Side-chain replacements in a nanobody against a plant VHS domain

The target is a VHS domain-containing protein from flowering plants (Mesangiospermae).

Target sequence: MAASDLVNAATNENLKEVDWGKNIQICELVAKHHGQGKDVIKSVKKRLRSKNTNVQLFSVMLLEMLLNNCGEHIHMQIIDNRVLPLLVKIVKKKTQMPVEERIFLLLEAVQTLVGGASGKFPQYYYAYCDLMVCTLNS

Starting nanobody sequence: QVQLQESGGGLVQPGGSLRLSCAASGSISSIDGMGWYRQPPGKQREWVATILKSGSTYYADSVKGRFAISRDNAKNTVYLQMNDLKPEDTAVYYCNAREILGNSWGQGTQVTVSS

Every structure and binding outcome here comes from computation, and none from experiment.

The starting nanobody is the initial template, and the first variant makes two replacements in its CDR3, Ile100Asp and Leu101Trp. Ile100 rests against target Glu64, Arg102, Leu105 and Leu106, and Leu101 against target Leu67, Leu106, Ala109 and Val110. Predicted binding is reduced, so the template stays. No reliable pose emerges; a charge or a bulky ring may suit this largely nonpolar patch poorly, but their effects cannot be separated.

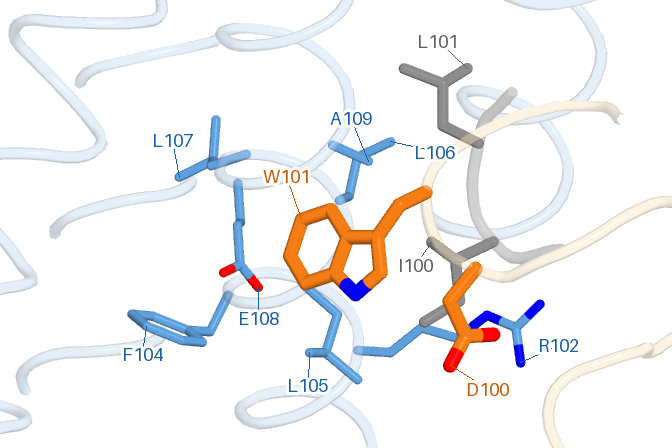
Ile100Asp and Leu101Trp are laid onto the template's pose, with old side chains gray, new ones orange, and target residues including Arg102, Leu105, Leu106 and Ala109 blue. Each close-up shows one of several predicted models, with close polar atoms joined by dashes; the text goes by what most predictions agree on, which may be fewer bonds.

Thr50Ser alters a CDR2 residue that touches target Trp20. The replacement reduces predicted binding and is dropped. The variant cannot be placed with confidence, but serine lacks threonine's methyl group, which probably helps cover the tryptophan ring.

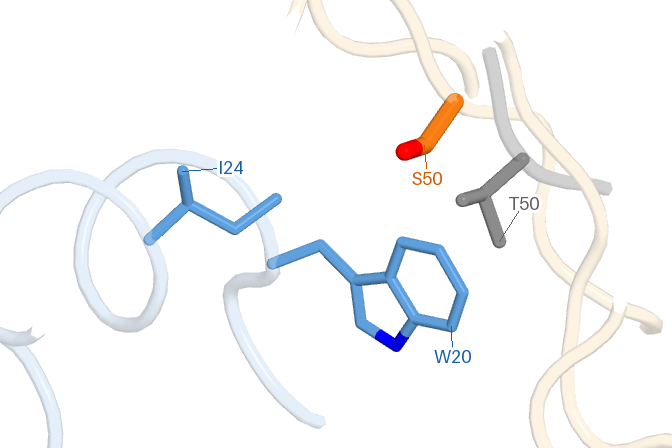
Thr50Ser is shown with target Trp20 and Ile24.

Next, Ser54Asn is paired with Leu101Ile. In the template, Ser54 of CDR2 hydrogen-bonds to target Glu17, and Leu101 lies in the patch around target Leu106. Predicted binding is reduced, and neither is kept. With the pose uncertain, either the longer reach of asparagine or the different branching of isoleucine could be responsible.

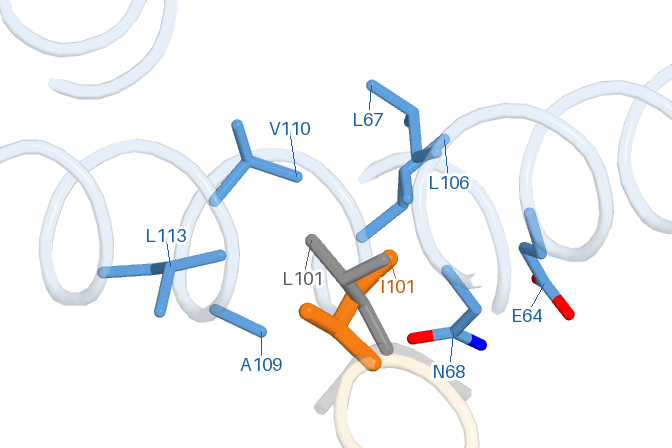
Leu101Ile is shown with target Leu67, Leu106, Ala109 and Val110.

Leu52Ser changes a CDR2 residue that lies against target Glu17, Val18 and Trp20. Predicted binding is improved, and this variant becomes the template. Ser52 trades that packing for a hydrogen bond to Glu17, while binder Tyr58 gains contact with target Asp19 and framework Trp47 loses contact with target Trp20. A small hydroxyl side chain seems to suit this acidic target loop better than leucine does.

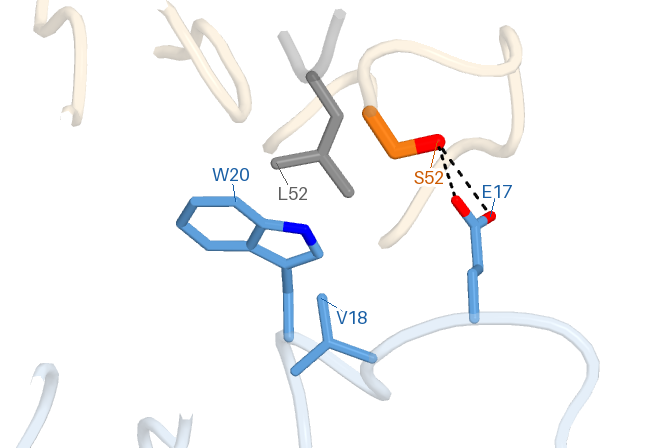
Leu52Ser is shown with target Glu17, Val18 and Trp20.

Tyr58Met and Ile100Leu come together. Tyr58, in CDR2, hydrogen-bonds to target Glu17 and the Val18 backbone and leans on Asp19 and Trp20; Ile100 touches target Glu64, Leu105 and Leu106. The pair greatly reduces predicted binding and is discarded. There is no dependable pose, but methionine has neither tyrosine's hydroxyl nor its ring, a plausible cost to which the leucine may add.

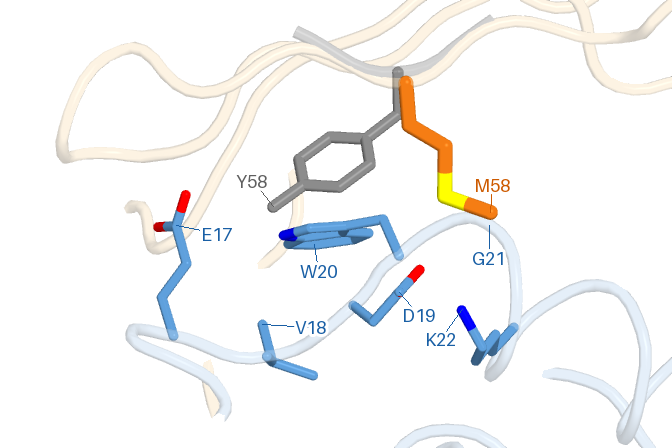
Tyr58Met is laid onto the template's pose beside target Glu17, Val18, Asp19 and Trp20.

Ser52Thr adds a methyl group to the serine that bonds to target Glu17. Predicted binding is reduced, so serine stays. The new contacts are uncertain, but since the hydroxyl survives, the likelier problem is the branch close to the backbone.

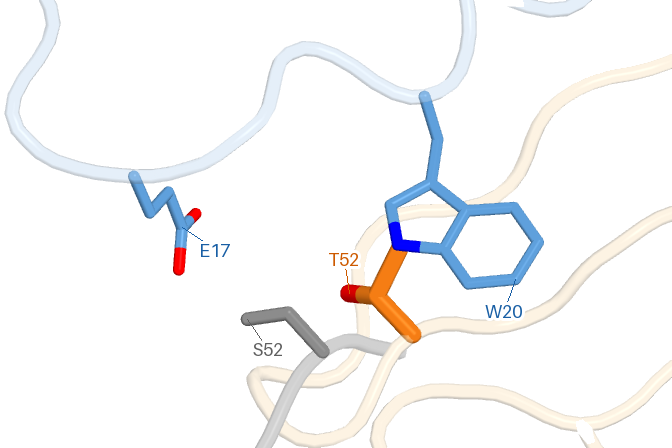
Ser52Thr is shown with target Glu17 and Trp20.

In CDR1, Gly33Arg replaces a residue that only grazes target Trp20. This variant has greatly reduced predicted binding and is set aside. It finds no convincing pose, perhaps because a long, charged side chain has no room so near the tryptophan.

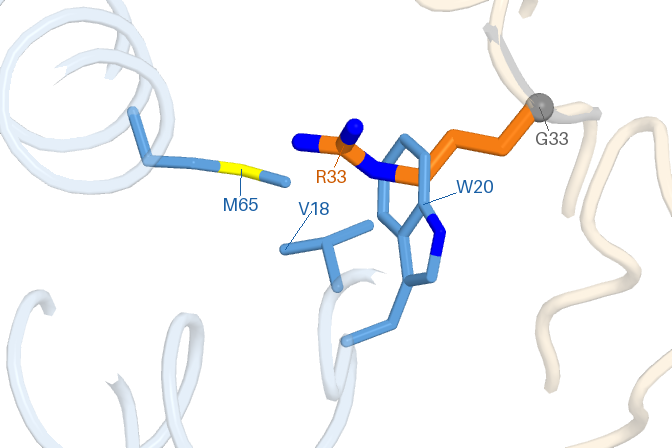
Gly33Arg is laid onto the template's pose near target Val18, Trp20 and Met65.

Arg98Tyr changes a CDR3 residue that, in the current template, rests on target Trp20 and Met65. The replacement improves predicted binding and joins Ser52 in the template. Tyr98 keeps both contacts and adds a hydrogen bond to target Glu64, although the backbone of binder Gly102 loses its bond to target Asn68. A rigid ring probably fits these nonpolar neighbours better than flexible arginine, while still offering a polar tip.

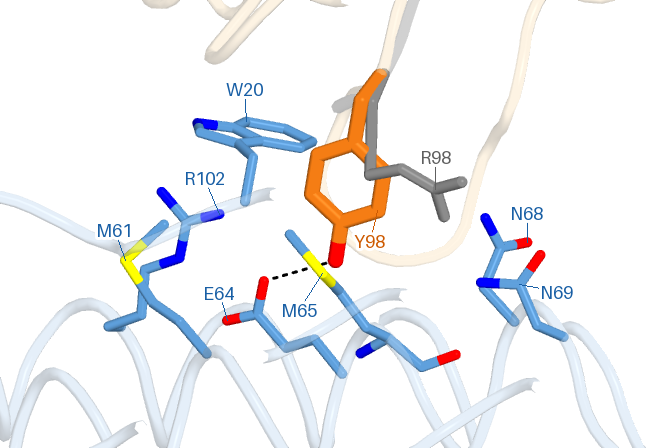
Arg98Tyr is shown with target Trp20, Glu64, Met65 and Asn68.

Tyr98Val then replaces the ring that touches target Trp20 and Met65 and bonds to Glu64. Predicted binding is reduced, and tyrosine is retained. Val98 reaches only Trp20. Binder Gly102 and Asn103 gain hydrogen bonds to target Asn68, but these apparently do not make up for the shorter side chain.

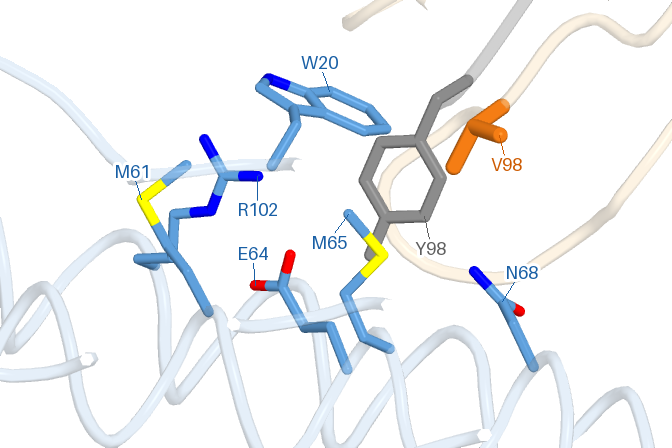
Tyr98Val is shown with target Trp20, Glu64 and Met65.

With Ser52Phe, an aromatic ring takes the place of the hydroxyl bonded to target Glu17. The result is a large reduction in predicted binding, and the template stands. No trustworthy pose is found. Together with leucine and threonine, phenylalanine suggests that this position prefers very little bulk.

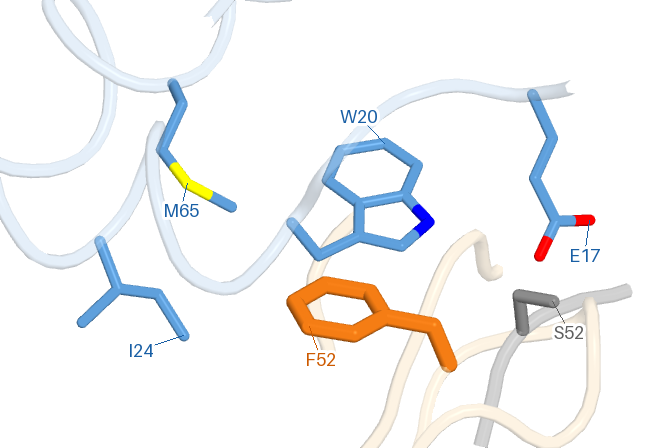
Ser52Phe is shown with target Glu17, Trp20, Ile24 and Met65.

Tyr98Asp puts an acid where tyrosine meets target Trp20, Met65 and Glu64. Predicted binding is sharply reduced, so Tyr98 remains. The pose is unresolved, but aspartate would be expected to give up the ring's packing and bring negative charge toward Glu64.

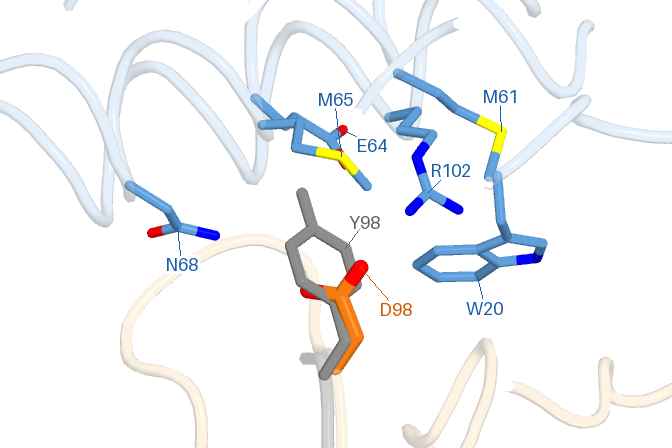
Tyr98Asp is shown with target Trp20, Glu64 and Met65.

Another variant combines Thr50Leu and Ser52Asp in CDR2, where Thr50 touches target Trp20 and Ser52 bonds to target Glu17. Its predicted binding is greatly reduced, and both replacements are dropped. Without a reliable pose, two explanations stay open: leucine may crowd Trp20, and aspartate may repel Glu17.

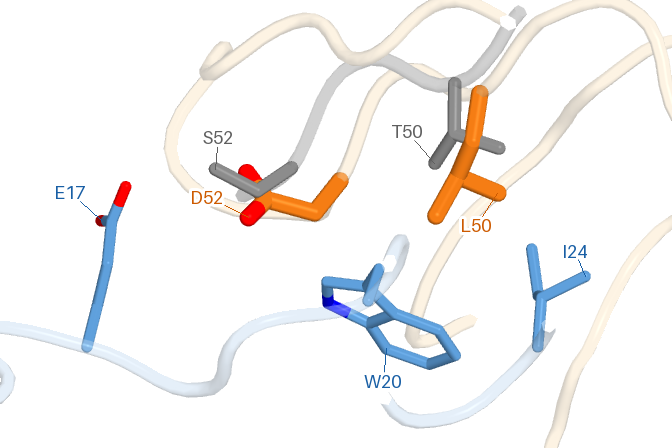
Thr50Leu and Ser52Asp are shown with target Glu17, Trp20 and Ile24.

Asp32Leu in CDR1 accompanies Ser56Tyr in CDR2. Asp32 touches target Trp20 and forms a salt bridge with target Arg102, while Ser56 hydrogen-bonds to target Glu17. Together they strongly reduce predicted binding, and neither is carried forward. The complex is not confidently modelled. Leucine cannot form the salt bridge, and tyrosine may be too long to preserve the serine's bond, so either could contribute.

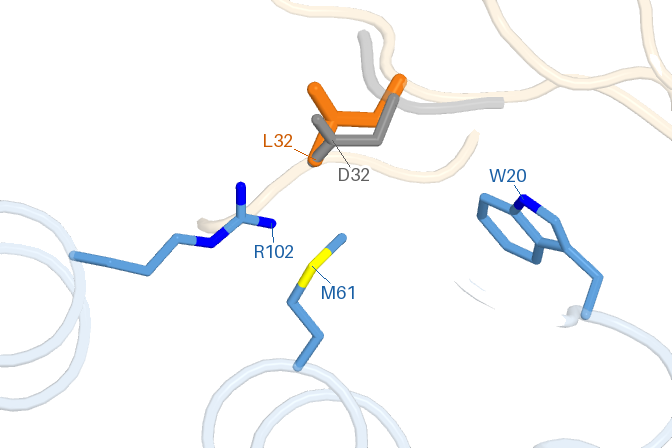
Asp32Leu is shown with target Trp20, Met61 and Arg102.

Ser54Tyr is combined with Tyr98Ile. Ser54 bonds to target Glu17, and Tyr98 contacts target Trp20, Met65 and Glu64. Predicted binding is greatly reduced, leaving the template as it is. No clear pose results. Isoleucine may share valine's limited reach, and a large ring may fit badly beside Glu17.

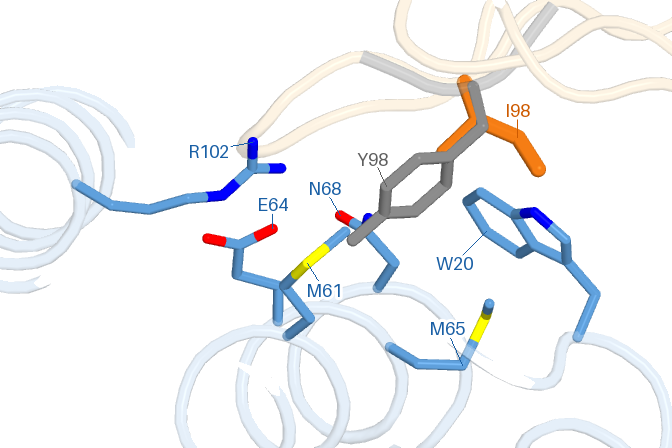
Tyr98Ile is shown with target Trp20, Glu64 and Met65.

Tyr58Ser alters the residue that bonds to target Glu17 and the Val18 backbone while lying against Asp19 and Trp20. This replacement alone greatly reduces predicted binding and is not kept. Although the new contacts are unknown, a hydroxyl by itself seems insufficient: the ring probably both supplies packing and carries the hydroxyl out to the target loop.

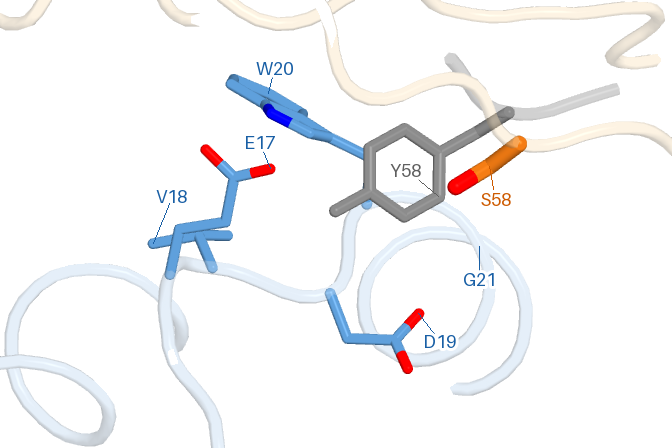
Tyr58Ser is shown with target Glu17, Val18, Asp19 and Trp20.

Asp32Glu and Ile100Arg are made together. Asp32 touches target Trp20 and pairs with target Arg102, and Ile100 sits against target Glu64, Arg102, Leu105 and Leu106. Predicted binding is improved, and both enter the template. Glu32 keeps the aspartate's contacts. Arg100 leaves the leucines, forms a salt bridge with Glu64, and lies along target Arg102, bonding to its backbone despite the nearby like charge.

Elsewhere, binder Gly102 and Asn103 gain hydrogen bonds to target Asn68 and Asn69, respectively. Binder Ser52 exchanges its bond to target Glu17 for contact with Trp20, and binder Tyr98 loses its bond to target Glu64. The new polar contacts may outweigh the losses, but neither replacement can be credited alone.

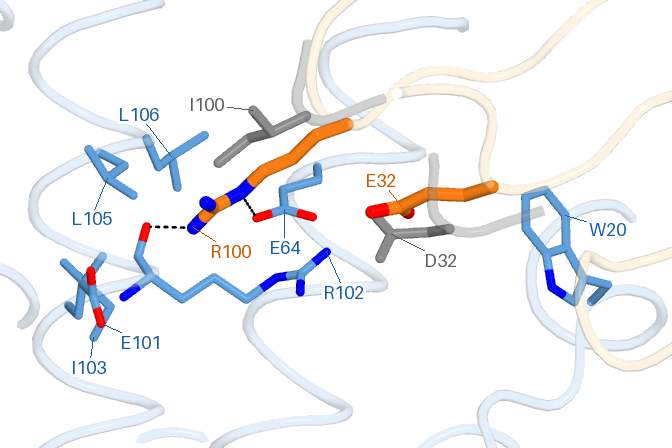
Asp32Glu and Ile100Arg are shown with target Trp20, Glu64, Arg102 and Leu106.

Tyr98Arg and Leu101His both change CDR3. Tyr98 now rests on target Trp20 and Met65, and Leu101 on target Glu64, Leu106, Ala109 and Val110. Predicted binding is greatly reduced, and the pair is rejected. Arg98 keeps the tyrosine's partners and bonds to target Asn69, but His101 retains only Ala109, and binder Gly102 loses its bond to target Asn68. Lost nonpolar packing at position 101 probably adds to the cost of restoring arginine, which fared worse than tyrosine earlier.

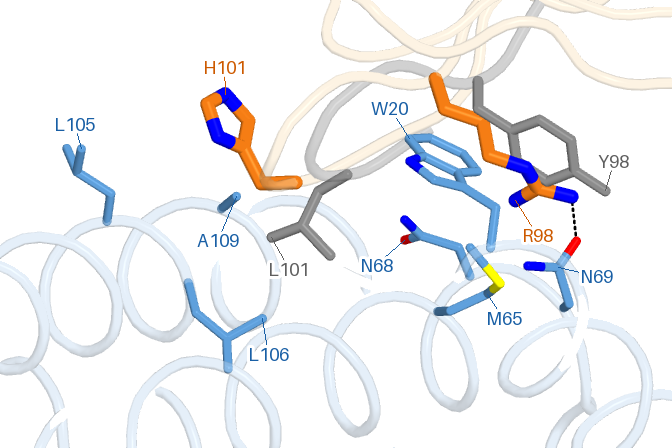
Tyr98Arg and Leu101His are shown with target Trp20, Met65, Asn69, Leu106 and Ala109.

Gly33Ala and Gly102Arg give side chains to two binder glycines. Gly33 lightly brushes target Trp20, and Gly102, in CDR3, bonds through its backbone to target Asn68. The pair improves predicted binding and is kept. Ala33 settles against Trp20 as binder Ser52 loses that contact, while the binder's new Arg102 loses the backbone bond and scarcely reaches Asn68. A methyl group may fill a space at position 33 too small for arginine, though it is not tested alone, and the contacts reveal no benefit from Gly102Arg.

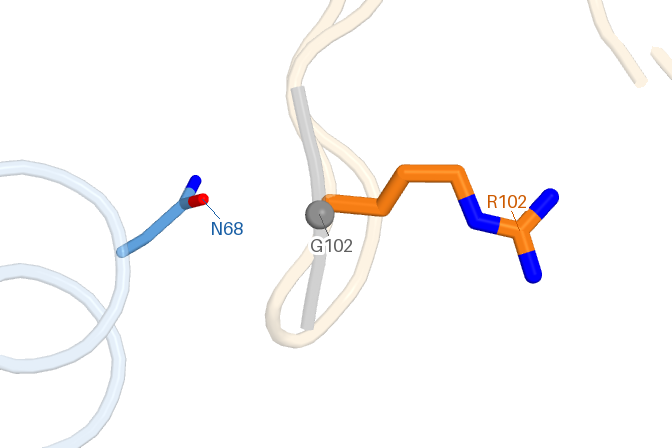
The binder's Gly102Arg is shown with target Asn68.

This last variant is the best overall. It carries Asp32Glu, Gly33Ala, Leu52Ser, Arg98Tyr, Ile100Arg and Gly102Arg, its interface is modelled with confidence, and its predicted binding is greatly improved over the start.

Final nanobody sequence: QVQLQESGGGLVQPGGSLRLSCAASGSISSIEAMGWYRQPPGKQREWVATISKSGSTYYADSVKGRFAISRDNAKNTVYLQMNDLKPEDTAVYYCNAYERLRNSWGQGTQVTVSS

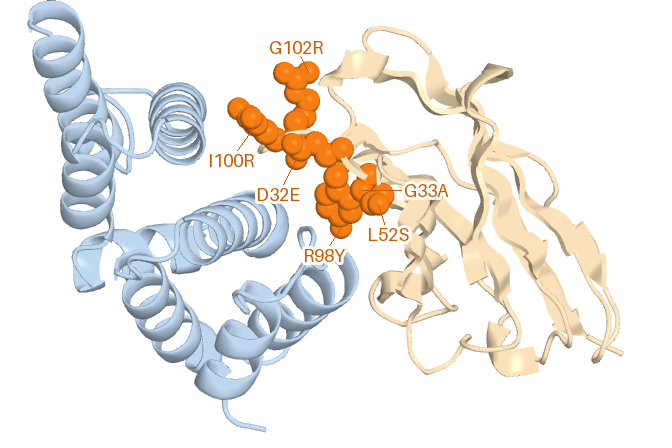
The final complex is shown with the target pale blue, the binder pale orange, and side chains that differ from the start as orange spheres.

The predictions favor a binder that closely surrounds target Trp20, here with Glu32, Ala33, Thr50, Tyr58 and Tyr98, while framework Trp47 covers nearby target Gly21 and Ile24. Single replacements support tyrosine at binder positions 58 and 98, threonine over serine at 50, and a small residue at 33. Near target Glu17 they favor small, neutral polar side chains: serine does best at binder position 52, and Ser54 and Ser56 supply hydrogen bonds, though those two are changed only alongside other positions.

Along the target's helices, the favored binder has an acid at 32 to pair with target Arg102, leucine at 101 against target Leu67, Leu106 and Val110, and Asn103 bonded to target Asn69. Arginine at 100 is favored together with Glu32, although its salt bridge to target Glu64 is absent from the final model. The predictions argue against bulk at binder positions 33 and 52, removal of either tyrosine ring, and an acid at 98. On the weaker evidence of paired replacements, they also discourage acids at 52 and 100 and any of the tested substitutes for Leu101.